# Redesigning a nanobody against a Solimonas DUF3135 protein

The target is a DUF3135 domain-containing protein from Solimonas.

Target sequence: MSWRLPIGGPGPEPVEFLADALAASPARRESLWQELRTADPGTDQKLRVALMQSVPDHSGYNRAVAQKRLRKLLSQHLSPGQRAAAQVRLSELDSASQCQVEVQSLRQRMAAVVEIERRLNGGR

Starting nanobody (VHH), numbered sequentially along the chain: EVQLVESGGGLVQAGESLRLSCAASGSTSNINFMGWYRQPPGKQREGVAAIIAGGRTFYAESVKGRFAISKANAKNTVYLQMNSLRPEDTAVYYCKVLNGGRSYWGQGTQVTVSS

All structures and binding outcomes here are computed predictions, so experiments might show something different.

## p.Tyr104His

Is the p.Tyr104His design predicted to bind worse than its parent, the starting nanobody? No, the two are comparable. This change in the binder's CDR3, its third binding loop, replaces a phenol ring with a smaller imidazole. Neither version can be placed reliably on the target, so there are no contacts to explain the result. The starting sequence remains the parent.

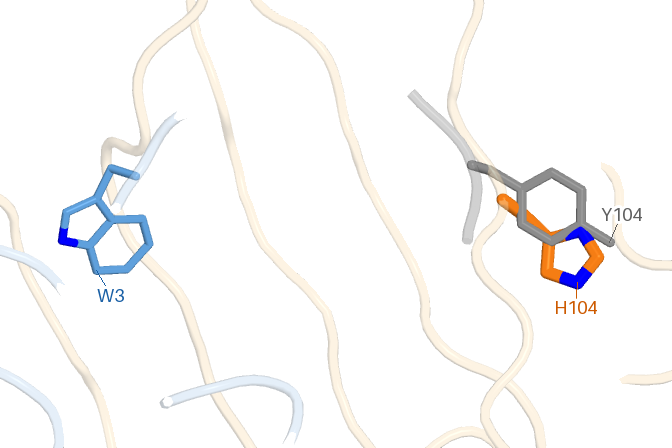
The binder's p.Tyr104His change, with the old side chain in gray, the new one in orange and target Trp3 in blue. Dashes in these pictures mark polar contacts in a single prediction; the text goes by what most predictions agree on, which may be fewer bonds.

## p.Leu98Lys

Does p.Leu98Lys make the modelled binder less sticky toward the target? No, it is predicted to become stickier. With leucine at this CDR3 position, the nanobody has no convincing binding mode. With lysine it finds one, in which Lys98 lies against target Glu16 and forms salt bridges with Glu16 and Asp20.

These acidic residues sit about a turn apart on a target helix. A long, flexible side chain with a positive tip can reach both, which probably gives the loop an anchor that leucine cannot offer. The change is kept, and this design becomes the parent.

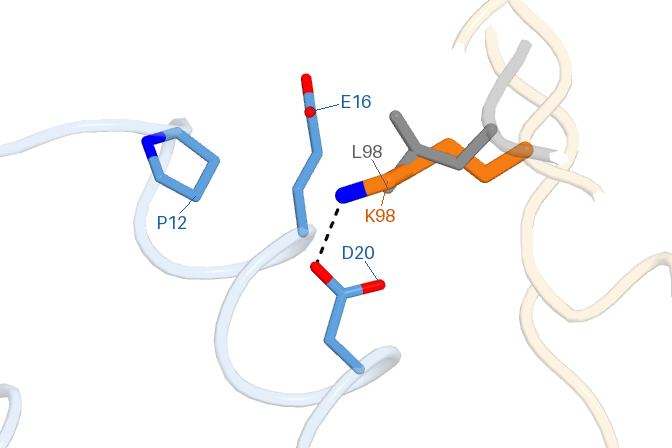
The binder's p.Leu98Lys change with target Pro12, Glu16 and Asp20.

## p.Lys96His

How does p.Lys96His fare against the target compared with the parent? It fares far worse in the prediction. The parent's Lys96, also in CDR3, rests against target Glu16 and makes a salt bridge with it, whereas the histidine design has no dependable placement. Histidine is shorter and mostly uncharged at neutral pH, so it likely cannot sustain that pairing. Lys96 stays.

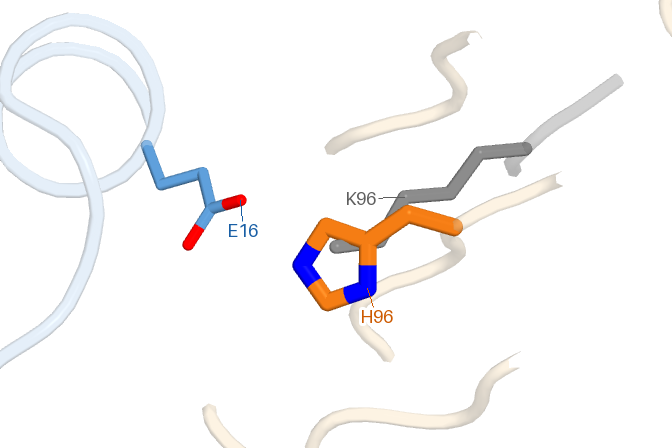
The binder's p.Lys96His change with target Glu16.

## p.Phe33Leu

Is predicted binding weaker with p.Phe33Leu than in the parent? Yes, it is computed to be much weaker. Phe33, in the binder's CDR1, presses against target Glu16 and Ala19. With leucine there, the arrangement of the complex becomes uncertain. Leucine is still hydrophobic, which suggests that the size or flat face of the ring matters. The change is dropped.

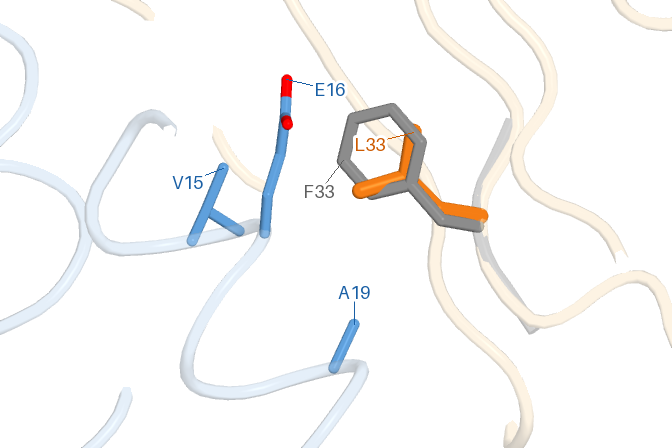
The binder's p.Phe33Leu change with target Val15, Glu16 and Ala19.

## p.Phe58Leu

With p.Phe58Leu, is the binder expected to hold the target less tightly? Yes, the predicted hold is far looser. Phe58, in CDR2, covers a hydrophobic patch formed by target Val15, Leu18, Ala85 and Val88, where separate helical stretches meet. The leucine design cannot be positioned with confidence, perhaps because a smaller side chain spans too little of that patch. The parent keeps Phe58.

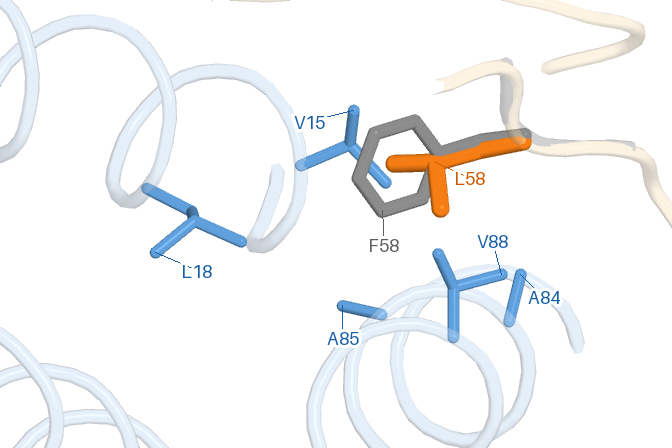
The p.Phe58Leu design laid onto the parent's pose, with target Val15, Leu18, Ala84, Ala85 and Val88.

## p.Ile52Val

How does the p.Ile52Val design compare with the parent? It is predicted to do far worse. The binder's Ile52, in CDR2, touches target Ala19, and the valine design lacks a well-defined binding mode. Valine is only one carbon smaller, but alanine projects so little from a helix that its partner may have to supply the reach. Ile52 is retained.

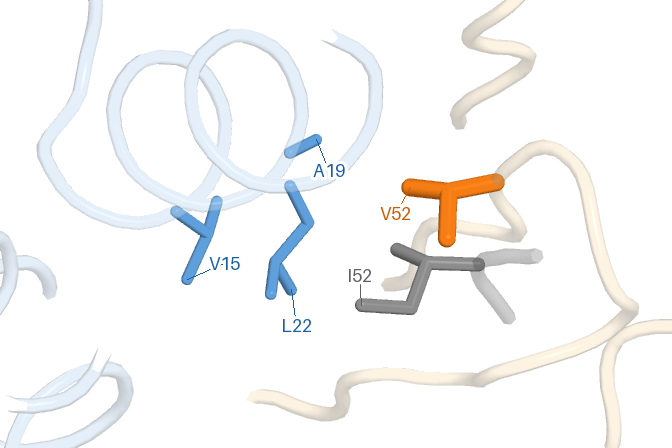
The binder's p.Ile52Val change with target Val15, Ala19 and Leu22.

## p.Phe33Met

Is the p.Phe33Met design a poorer predicted binder than the parent? Yes, by a wide margin. Where the parent's ring sits against target Glu16 and Ala19, methionine yields no trustworthy complex. It approaches phenylalanine in bulk but is a flexible chain, so a rigid aromatic surface may count for more here than volume. The parent is unchanged.

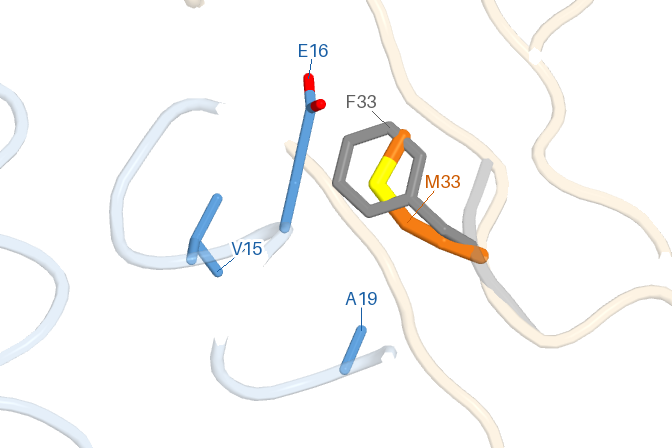
The binder's p.Phe33Met change with target Val15, Glu16 and Ala19.

## p.Ile52Thr

Does p.Ile52Thr leave the modelled binder less sticky? Yes, it is predicted to be much less sticky. Threonine branches as isoleucine does, but it is shorter and brings a hydroxyl to the position that met the methyl group of target Ala19. No reliable fit emerges. Since nonpolar valine also does badly, lost reach could explain both results without any penalty for polarity. Ile52 stays.

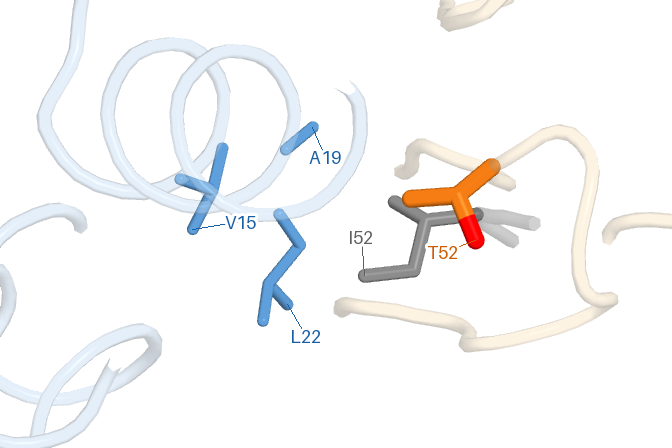
The binder's p.Ile52Thr change with target Val15, Ala19 and Leu22.

## p.Phe33Val

How does p.Phe33Val fare beside the parent? Its computed binding is far worse. Valine is short and branches next to the backbone, so it probably cannot cover target Glu16 and Ala19 as the parent's ring does. The nanobody's position becomes unclear, and the change is discarded.

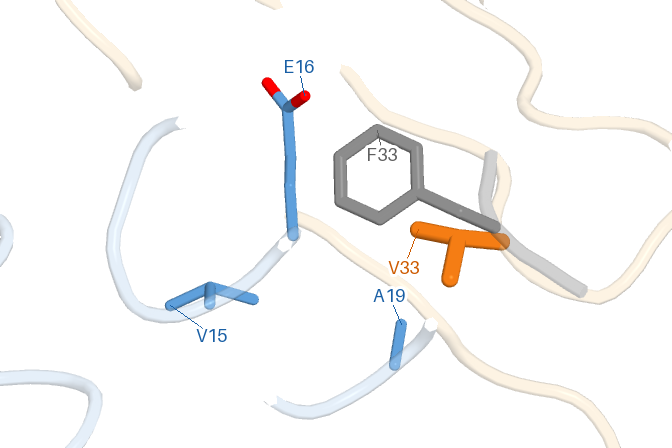
The p.Phe33Val design laid onto the parent's pose, with target Val15, Glu16 and Ala19.

## p.Phe58Tyr

Is p.Phe58Tyr expected to bind worse than the parent? Yes, although the predicted loss is less severe than with leucine. Tyrosine preserves the ring that meets target Val15, Leu18, Ala85 and Val88, yet this design also lacks a secure placement. Its added hydroxyl may crowd the patch, or be costly to bury among side chains that offer no hydrogen bond. Phe58 remains.

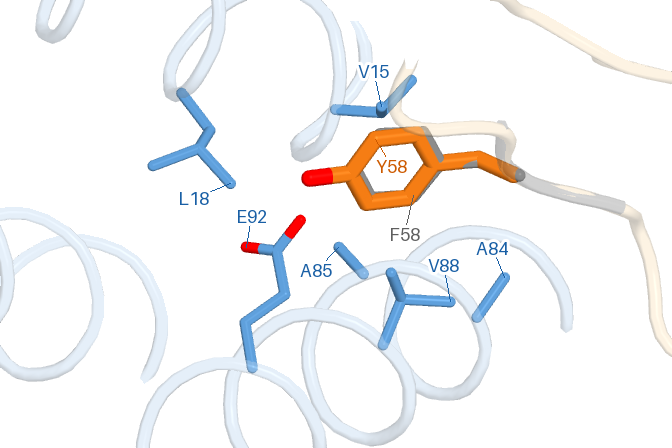
The binder's p.Phe58Tyr change with target Val15, Leu18, Ala84, Ala85, Val88 and Glu92.

## p.Asn32Leu

Does p.Asn32Leu loosen the binder's predicted grip? Yes, greatly. Asn32, in CDR1, hydrogen-bonds to target Asp20 and to the backbone of Ala19 while leaning on Ala23. Leucine is similar in size, but its side chain cannot form hydrogen bonds, a plausible reason why no clear binding mode survives. The change is not carried forward.

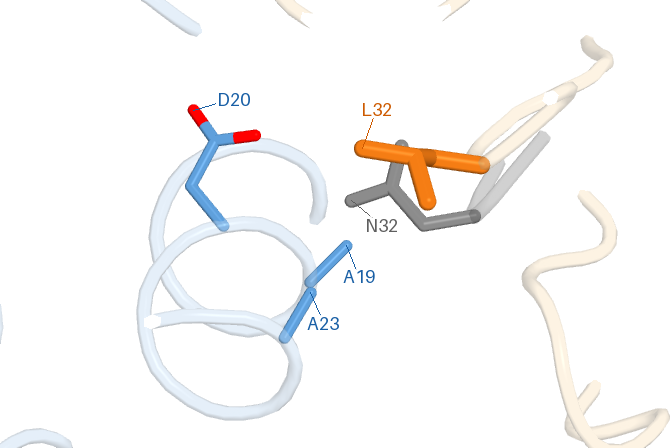
The binder's p.Asn32Leu change with target Ala19, Asp20 and Ala23.

## p.Asn32His

How does p.Asn32His do against the target relative to the parent? It is predicted to do better. The binder's His32 keeps the hydrogen bond to target Asp20 and the contact with Ala23. In place of asparagine's bond to the Ala19 backbone, it lies against that residue. The gain may come from combining a hydrogen-bond donor with a ring that can cover small nonpolar residues. This design, carrying His32 and Lys98, becomes the parent.

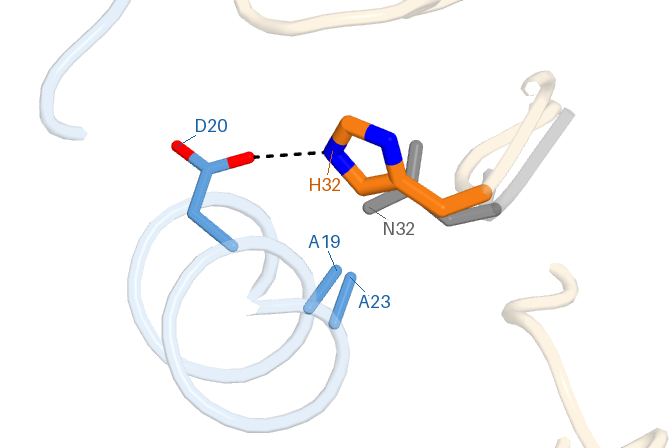
The binder's p.Asn32His change with target Ala19, Asp20 and Ala23.

## p.Phe33Asp

Is modelled binding worse with p.Phe33Asp than in the new parent? Yes, far worse. The ring that contacts target Glu16 and Ala19 is gone, and the complex is no longer well defined. Aspartate may be repelled by this acidic helix, but the uncharged replacements also suffer badly, so losing the ring could be reason enough. Phe33 stays.

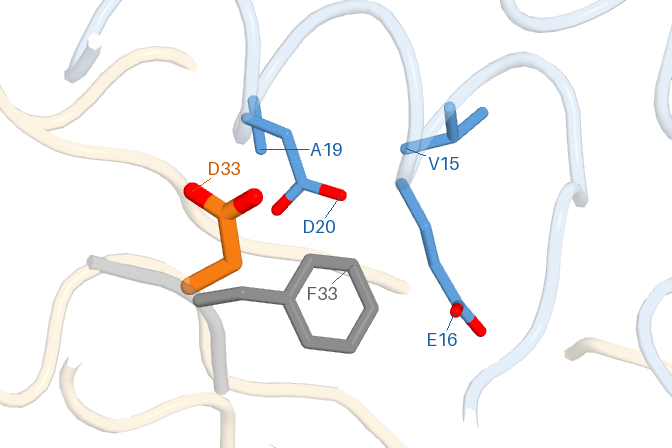
The p.Phe33Asp design laid onto the parent's pose, with target Val15, Glu16, Ala19 and Asp20.

## p.Arg56Ser

With p.Arg56Ser, is the binder expected to become less sticky? No, it is predicted to become far stickier. The parent's Arg56, in CDR2, lies against target Val88 and Glu92 and forms a salt bridge with Glu92, but its positive charge also comes close to target Arg89. Serine simply hydrogen-bonds to Glu92.

Relief from that repulsion, and perhaps from having to fix a long side chain in place, seems to outweigh the lost contacts. A salt bridge is best judged together with the charges around it. Ser56 joins His32 and Lys98 in the new parent.

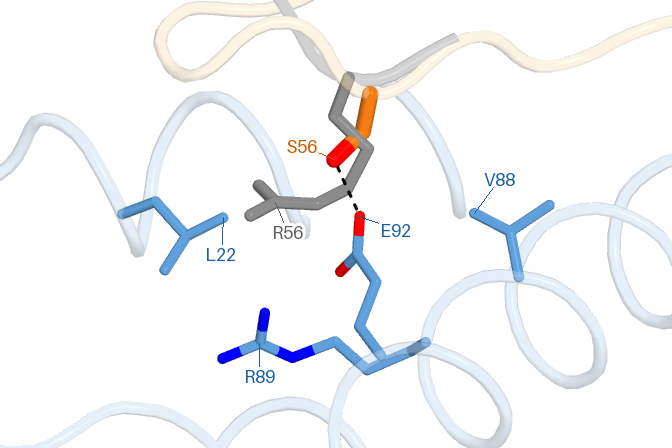
The binder's p.Arg56Ser change with target Leu22, Val88, Arg89 and Glu92.

## p.His32Met

How does p.His32Met compare with this parent? The prediction is far worse. The binder's His32 touches target Ala19 and Ala23 and hydrogen-bonds to Asp20, while the methionine design cannot be placed reliably. Together with the leucine result, this suggests that nonpolar contact cannot replace the bond to Asp20. His32 is kept.

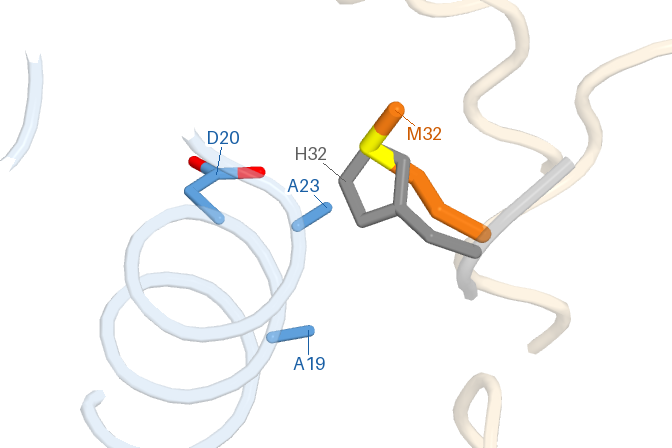
The binder's p.His32Met change with target Ala19, Asp20 and Ala23.

## p.Phe58Leu alongside His32 and Ser56

Is p.Phe58Leu predicted to weaken binding now that the parent carries His32 and Ser56? Yes, again by a large amount. This time the modelled complex is clear enough to inspect. The binder's Leu58 still reaches target Val15 and Val88 and picks up Ala84, but loses Leu18 and Ala85. Elsewhere, binder Ser56 gains packing against target Glu92, without making up the difference. Phenylalanine appears to fit the hydrophobic patch in a way leucine cannot, and it stays.

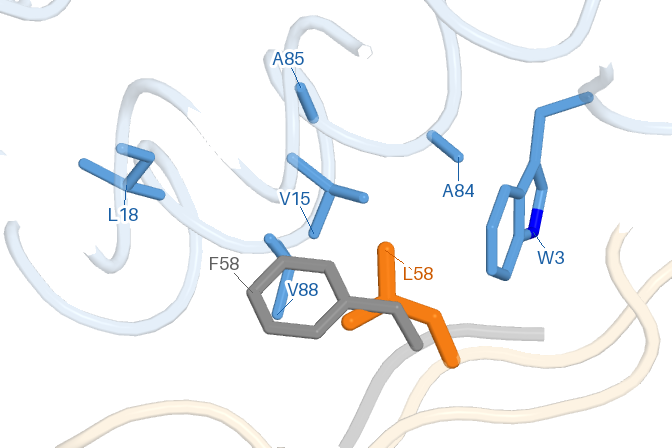
The binder's p.Phe58Leu change with target Trp3, Val15, Leu18, Ala84, Ala85 and Val88.

## The design with p.Asn32His, p.Arg56Ser and p.Leu98Lys

The best design overall combines these three changes. It is predicted to bind far better than the starting nanobody, though confidence in its modelled interface is only moderate.

Final sequence: EVQLVESGGGLVQAGESLRLSCAASGSTSNIHFMGWYRQPPGKQREGVAAIIAGGSTFYAESVKGRFAISKANAKNTVYLQMNSLRPEDTAVYYCKVKNGGRSYWGQGTQVTVSS

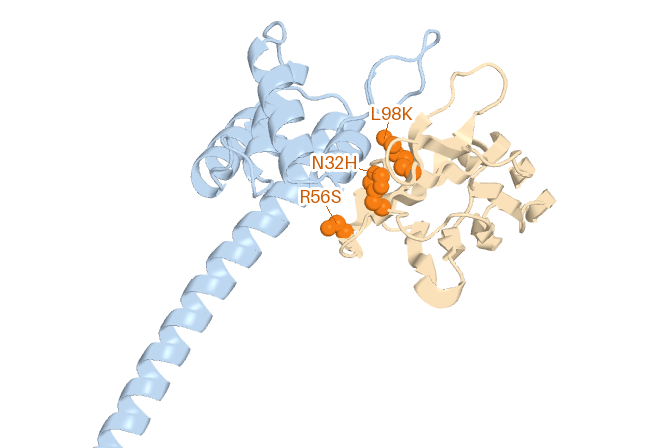
The whole final complex, with the target in pale blue, the binder in pale orange and the side chains that differ from the start as orange spheres.

## What this target wants from a binder

The predictions favor positive charge and hydrogen-bond donors facing the target's acidic Glu16 and Asp20. Lysines at binder positions 96 and 98 supply the salt bridges. Position 32 does best with histidine, followed by asparagine, both of which bond to target Asp20. The binder's framework also takes part, with Tyr37 touching target Glu13 and bonding to Glu16, and Gln44 bonding to target Arg4, although no design tests either position.

For the target's nonpolar surface, the predictions favor particular shapes: binder Phe33 over Glu16 and Ala19, binder Ile52 against Ala19, and binder Phe58 across Val15, Leu18, Ala85 and Val88. At binder position 56, small, neutral serine is preferred as the partner for target Glu92.

In the binder, the predictions argue against removing the ring at 33 or 58, adding a hydroxyl at 58, shortening 52, making 32 nonpolar, or exchanging Lys96 for histidine. They also disfavor arginine at 56, where its charge sits close to target Arg89.